# Nanobody design against a Corynebacterium IrrE N-terminal-like domain-containing protein

Target sequence (possibly one domain of the protein): MIDALIATAERRGYRVAWHRGGPKAAWMPPVTISLRLGMSDTQTLCALAHELGHAVHGDPPGHTGACERRADLFAARLLIDPDEYRRAEAIYGTAPARLAEELGVTQHLLCVWKTIFERTKINVR

Starting nanobody: QVQLVESGGGMVQPGGSLRLSCAASGFDLGWYLMSWVRRAPGKGPEWVSDIFPDESITWYADSVKGRFTISRDNAKNTLYLQMNSLKPEDTALYYCARYGVRAPSGLAHWGQGTQVTVSS

Predicted structure:
Amino acid sequence: MIDALIATAERRGYRVAWHRGGPKAAWMPPVTISLRLGMSDTQTLCALAHELGHAVHGDPPGHTGACERRADLFAARLLIDPDEYRRAEAIYGTAPARLAEELGVTQHLLCVWKTIFERTKINVR
Amino acid sequence: QVQLVESGGGMVQPGGSLRLSCAASGFDLGWYLMSWVRRAPGKGPEWVSDIFPDESITWYADSVKGRFTISRDNAKNTLYLQMNSLKPEDTALYYCARYGVRAPSGLAHWGQGTQVTVSS
């Protein structure tokens, strides 16, 4: 999963780098996404998707809460396939911890994704 | 039963225009990152343009920027590529592709492609 997302970023002209200590990840314009060494695979994947959200939106470094929410929504849409979610929910139920584990994402991003999913479903009840 | 069917290719002279279409079935196109990918004779795949879910965020390769426009019509479940000011270098088989984080290279699904040939 992470290798495919790195390749996706690099094909689009971004550079993926690594750092020790400090923040989990950083978007460093104009092209650099830096990830902290030593995180779990799931944490690293979600951090990369989040920073890619800043990159494609052209956000400045040290950005605000509105930019953070937009990057979370971007990451959630990129990492969580609605068809995979529906299958996992049917098998494992609605408990966030189990679903996040089965989908290979953090609970935070799953919760963000569910706000998008629930908003979309309001019109089809 | 995910399917993607490209159309609208053909032969055109340099400077001409074409509009490619990609009809999607078995899924809601607006939920996914969708891409146009081309393969020229003797070359590997080149990502041409992306359109991101529910946002007007797009990406273009430098080689097509300013000449090509990606768009989608969610009501028709169809992706488009408007290609203007075509060059011989744009000659390729053009594929519509759906992103998948679990798929190799991030390509989960693609169609058979539609041929674009630009020659004098």
């Amino acid at each position: 999963m992470i290798d495919a997302l790195i390749a996706t970023a690099e094909r689009r002209g971004y550079r993926v780098a690594w750092h020790r200590g400090g923040p989990k990840a950083a978007w460093m314009p104009p092209v650099t996404i830096s990830l902290r060494l030593g995180m779990s695979d799931t944490q690293t994947l979600c951090a990369l998707a989040h920073e890619l959200g800043h990159a494609v939106h052209g956000d400045p470094p040290g950005h605000t809460g509105a930019c953070e929410r937009r990057a979370d929504l971007f990451a959630a849409r990129l990492l969580i396939d609605p068809d995979e979610y529906r299958r996992a929910e049917a098998i494992y139920g609605t408990a966030p911890a189990r679903l996040a584990e089965e989908l290979g994402v953090t609970q935070h991003l799953l919760c963000v994704w569910k706000t998008i999913f629930e908003r979309t479903k309001i019109n089809v009840r | 039963q995910v399917q993607l069917v490209e159309s609208g290719g053909g032969m055109v002279q340099p400077g001409g225009s074409l509009r490619l279409s990609c009809a999607a079935s078995g899924f809601d196109l607006g939920w996914y990152l969708m891409s146009w990918v081309r393969r020229a004779p003797g070359k590997g795949p080149e990502w041409v343009s992306d359109i991101f879910p529910d946002e007007s965020i797009t990406w273009y390769a430098d080689s097509v920027k300013g000449r090509f426009t990606i768009s989608r019509d969610n009501a028709k479940n169809t992706l488009y590529l408007q290609m203007n000011s075509l060059k011989p270098e744009d000659t390729a088989l053009y594929y519509c592709a759906r992103y998948g984080v679990r798929a190799p290279s991030g390509l989960a699904h693609w169609g058979q492609g539609t041929q674009v040939t630009v020659s004098s």

The site on the target was mostly helical. It combined nonpolar residues, including Met1, Phe74, Leu78, Leu79 and Trp113, with charged ones such as Arg11, Arg12, Arg77, Asp81 and Glu84. All three CDRs of the starting nanobody touched it.

Structures and effects on binding were all predicted computationally, not measured. Each trial was built on and compared with the best design so far, called the reference. Numbering runs sequentially along each chain and follows no antibody scheme.

## Trial 1: P53I/R98K/A103F

In the starting binder, CDR2 Pro53 lay against target Arg77 and made a backbone hydrogen bond to it. In CDR3, Arg98 formed a salt bridge with target Asp81, and Ala103 grazed target Ala4. The combination was predicted to be severely damaging. The variant could not be placed reliably, so no new contacts showed which mutation was responsible.

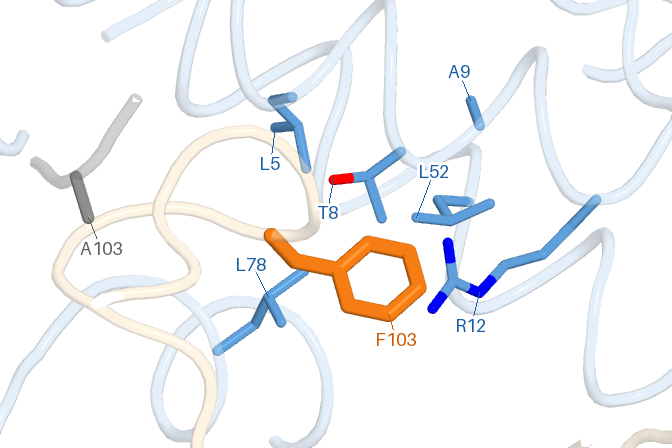
A103F overlaid on the reference pose near target Leu5, Thr8 and Leu78, with the old side chain gray, the new one orange and target residues blue. These views use one predicted model apiece and draw its polar contacts as dashes; only those that persist from model to model count as bonds in the text.

## Trial 2: D50W

Asp50 in CDR2 formed a salt bridge with target Arg12. Tryptophan here ranked far worse, leaving no dependable model of the complex. Exchanging a small acid for a bulky neutral ring probably cost the charge pairing and may have crowded the arginine.

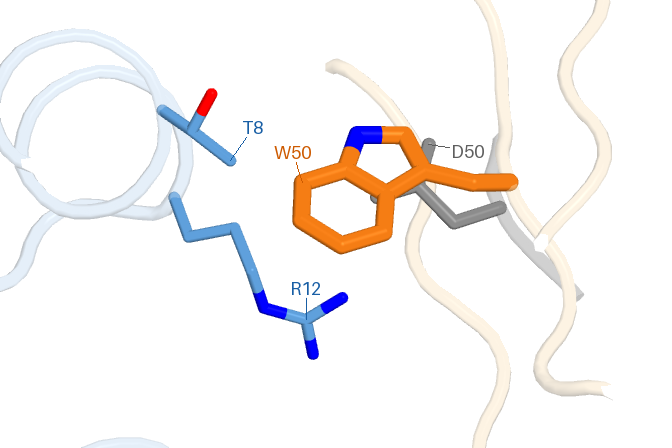
D50W beside target Thr8 and Arg12.

## Trial 3: S35F

Ser35 in CDR1 made only marginal contact with target Arg12. Phenylalanine was predicted to be advantageous, and the variant became the reference. The ring merely brushed target Thr8 and Arg11, so the contacts did not explain the gain.

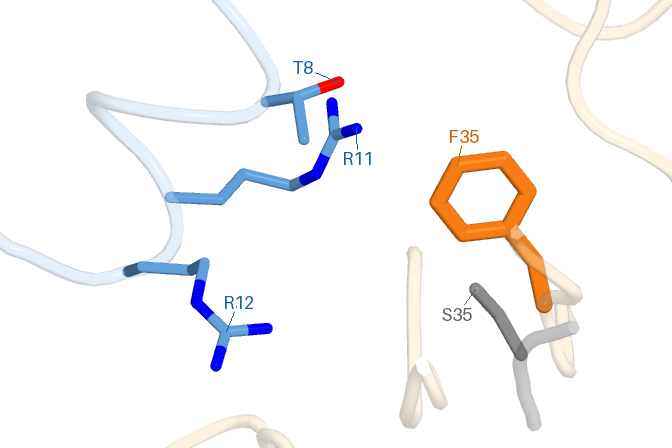
S35F with target Thr8, Arg11 and Arg12.

## Trial 4: L33I/R102K/G106K

Leu33 in CDR1 rested on target Leu78. In CDR3, Arg102 touched target Met1, paired with Glu84 and hydrogen-bonded to the Leu103 backbone, while binder Gly106 skimmed target Ala4. These mutations were expected to hurt badly. The binder's position became uncertain, and the effects of altered branching, a different basic group and an added lysine could not be separated.

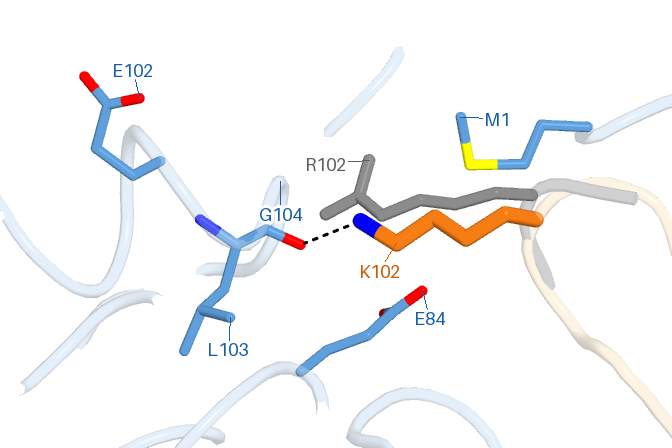
R102K near target Met1, Glu84 and Leu103.

## Trial 5: F52T

The ring of CDR2 Phe52 sat against target Arg12 and Phe74. Threonine ranked worse and was not kept. It scarcely reached either residue, and binder Ile57 lost contact with target Val56. In this background, reduced packing probably outweighed gains elsewhere, such as binder Asp54 meeting target Arg77.

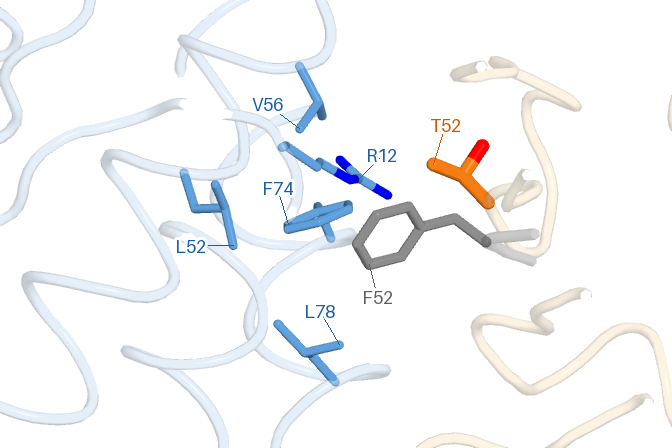
F52T among target Arg12, Val56 and Phe74.

## Trial 6: W59K

Trp59 in CDR2 lay along target Arg11 and Arg12 and hydrogen-bonded to the Arg11 backbone. Lysine was predicted to be tolerated, leaving the reference unchanged. It retained only the Arg12 contact, but binder Ser105 gained a backbone hydrogen bond to target Arg11, which may have compensated.

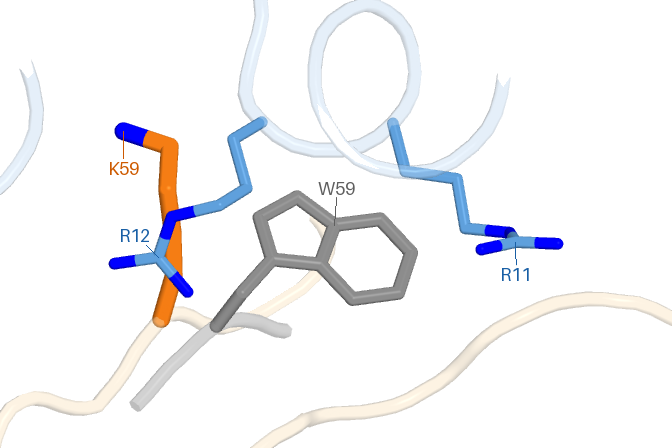
W59K alongside target Arg11 and Arg12.

## Trial 7: F52T/W59K/V101I

Both CDR2 mutations returned, replacing the rings that touched target Arg11, Arg12 and Phe74. The third altered CDR3 Val101, which contacted target Met1, Leu45 and Leu79. Together they ranked better, and all three entered the reference.

Binder Thr52 now rested on target Phe74, and binder Lys59 on target Arg12. Binder Ile101 kept target Met1 and Leu79 and reached Leu5 instead of Leu45. Its extra carbon may have suited this nonpolar patch, but V101I was not tested alone. A mutation that was unfavorable by itself could thus belong to a favorable combination.

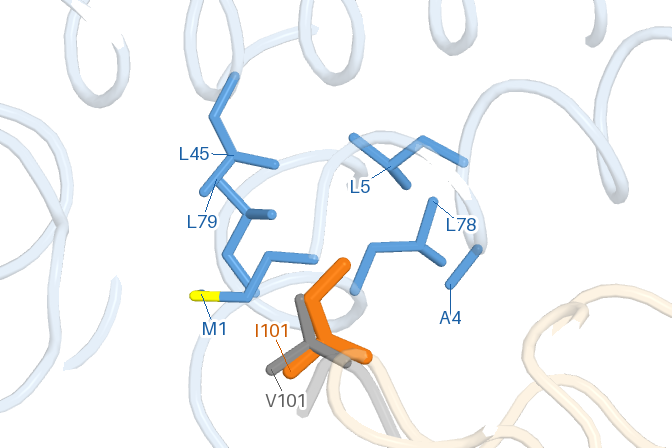
V101I amid target Met1, Leu5, Leu45 and Leu79.

## Trial 8: T52N/D54G/A103L

In CDR2, Thr52 touched target Phe74 and Asp54 hydrogen-bonded to target His57, while CDR3 Ala103 just reached target Ala4. The set was predicted to be highly damaging.

Binder Asn52 hydrogen-bonded to target Arg12 and contacted Val56 and Phe74. However, binder Gly54 only grazed target Arg77, and binder Leu103 found no stable partner. A looser CDR2 or poorly accommodated bulk at position 103 could have been responsible.

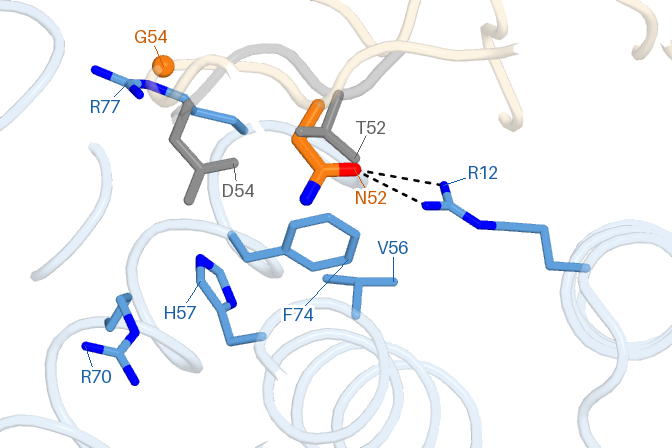
T52N/D54G with target Arg12, His57, Phe74 and Arg77.

## Trial 9: E55T/I57F/R102L

In CDR2, Glu55 formed a salt bridge with target Arg70, and Ile57 leaned on target Val56 and His57. CDR3 Arg102 engaged target Met1, Glu84 and the Leu103 backbone. This variant ranked worse than the reference.

Binder Thr55 hydrogen-bonded to target His57, binder Phe57 kept only His57, and binder Leu102 kept only Met1. Lost charge pairing or poorer packing might have contributed, but no single cause was isolated.

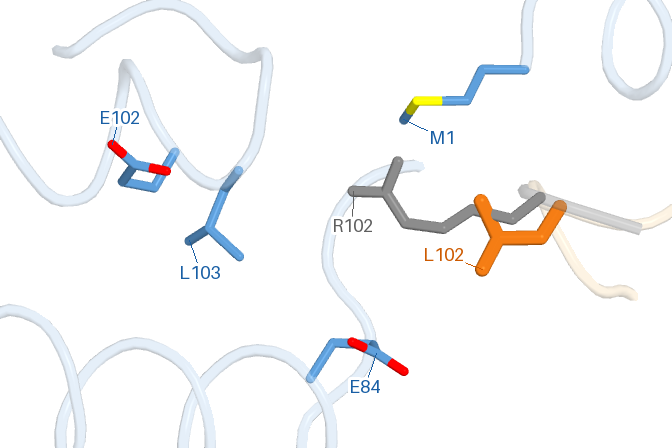
R102L next to target Met1, Glu84 and Leu103.

## Trial 10: G30S

Gly30 in CDR1 had no persistent contact with the target. Serine ranked about the same and was not adopted. It also found no partner, which probably explained the indifference. Binder Arg102 lost its hydrogen bond to the target Leu103 backbone at no evident cost.

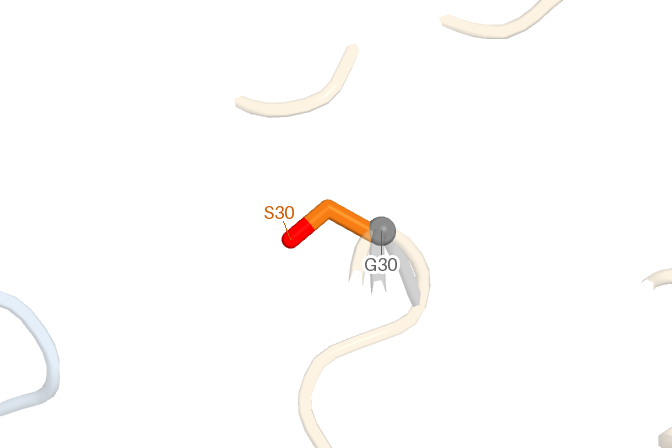
G30S, with no target residue near enough to be drawn.

## Trial 11: R98A

Arg98 in CDR3 was paired with target Asp81. Trimming it to alanine was expected to hurt greatly, and no reliable binding arrangement emerged. As a lone mutation, it suggested that this salt bridge anchored the interface, although the arginine may also have supported the loop's shape.

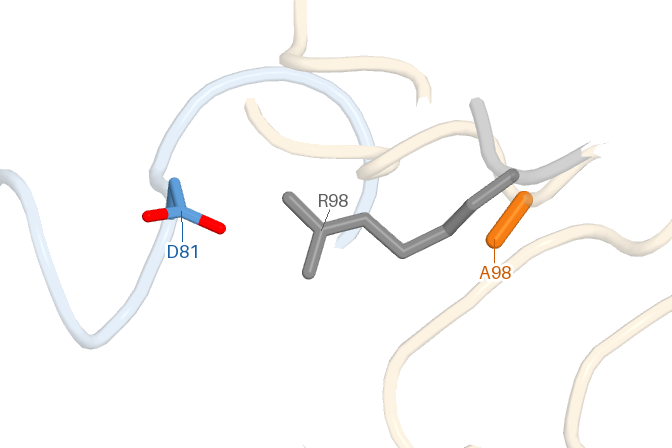
R98A overlaid on the reference pose beside target Asp81.

## Trial 12: Y99F

Tyr99 in CDR3 lay against target Leu78. Removing its hydroxyl was expected to help, and Y99F joined the reference. Binder Phe99 contacted target Ala4 and Leu5 as well as Leu78. Binder Leu33 also regained target Leu78, and binder Thr52 reached target Val56. The less polar ring probably settled more readily into this hydrophobic surface.

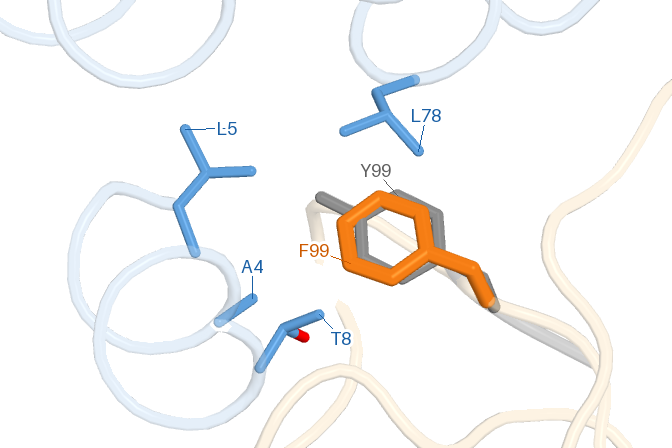
Y99F among target Ala4, Leu5, Thr8 and Leu78.

## Trial 13: W31M/G100M/G106Q

Trp31 in CDR1 spread across target Arg77, Pro82, Trp113 and Ile116. Gly100 and Gly106 in CDR3 both lightly touched target Ala4. The variant ranked far worse, and its placement was too uncertain to assign contacts. Losing the broad indole or adding side chains where the loop had glycines were both plausible causes.

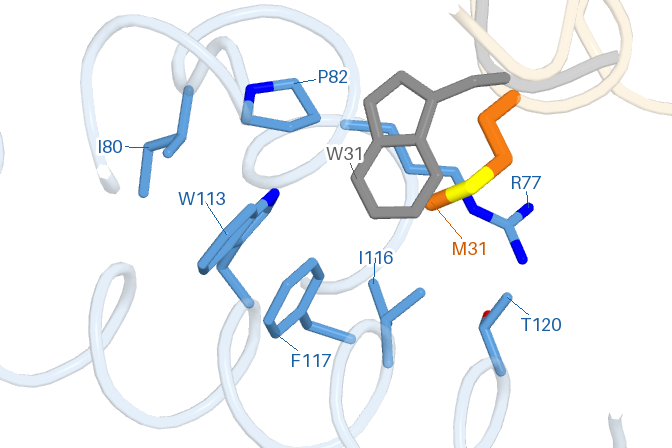
W31M with target Arg77, Pro82, Trp113 and Ile116.

## Trial 14: I57L

Ile57 in CDR2 touched target Val56 and His57 and made a backbone hydrogen bond to target Arg12. Leucine was predicted to be tolerated, and the reference stood. It lost Val56 but kept His57 and the hydrogen bond, suggesting that exact branching mattered little here.

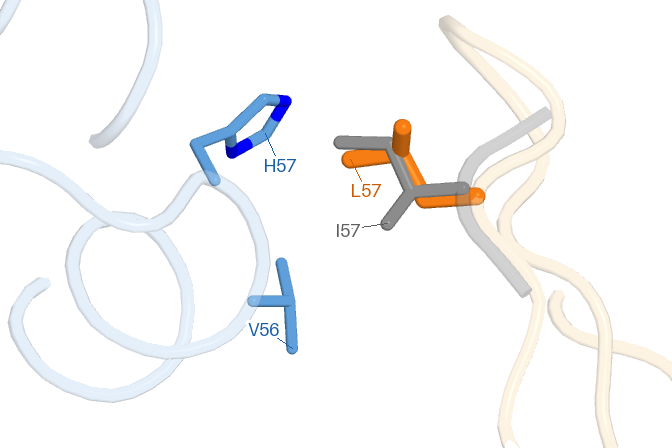
I57L beside target Val56 and His57.

## Trial 15: D54H/I101V/R102N

CDR2 Asp54 now formed a salt bridge with target Arg77. In CDR3, Ile101 contacted target Met1, Leu5 and Leu79, while binder Arg102 touched target Met1 and paired with Glu84. The ranking hardly moved, and the mutations were not carried forward.

Binder His54 rested on target Arg77, binder Val101 met target Met1 and Leu45, and binder Asn102 only brushed Met1. Binder Glu55 traded its pairing with target Arg70 for contact with His57. The salt bridges from positions 54, 55 and 102 therefore seemed dispensable, at least in this combination.

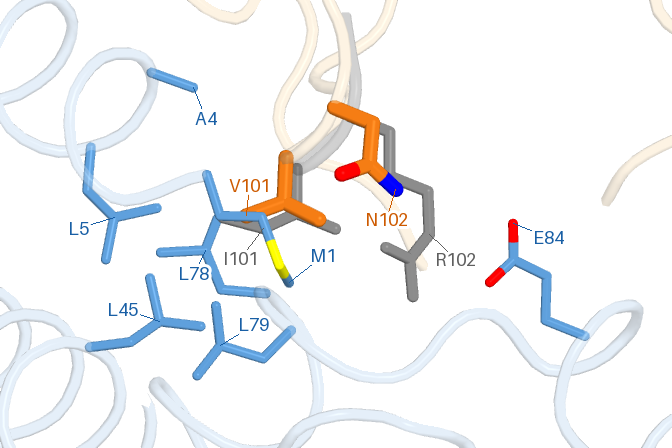
I101V/R102N near target Met1, Leu5, Leu45, Leu79 and Glu84.

## The final design

The best design came from trial 12. It carried S35F/F52T/W59K/Y99F/V101I, ranked far better than the start and had a confidently predicted interface.

Final sequence: QVQLVESGGGMVQPGGSLRLSCAASGFDLGWYLMFWVRRAPGKGPEWVSDITPDESITKYADSVKGRFTISRDNAKNTLYLQMNSLKPEDTALYYCARFGIRAPSGLAHWGQGTQVTVSS

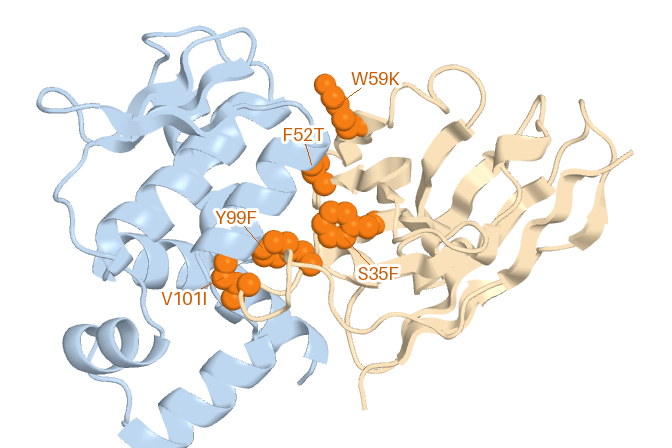
The whole final complex, with the target pale blue, the binder pale orange and side chains that differ from the start as orange spheres.

## What this target wants from a binder

The predictions favored an acid at binder position 50 facing target Arg12 and an arginine at 98 facing target Asp81. They also favored nonpolar side chains against target Met1, Leu5, Leu78 and Leu79: phenylalanine over tyrosine at 99, and an aliphatic residue at 101. Binder Phe35 was preferred to serine for unclear reasons. Binder Trp31 covered the patch around target Pro82 and Trp113, though its contribution was never isolated.

Binder positions 30, 57 and 59 accepted the single mutations tried, while Thr52 was favored only alongside W59K/V101I. The predictions argued most clearly against removing the charged side chains at 50 and 98. Enlarging binder Gly100, Ala103 or Gly106 also looked risky: every such variant ranked far worse, although each carried other mutations.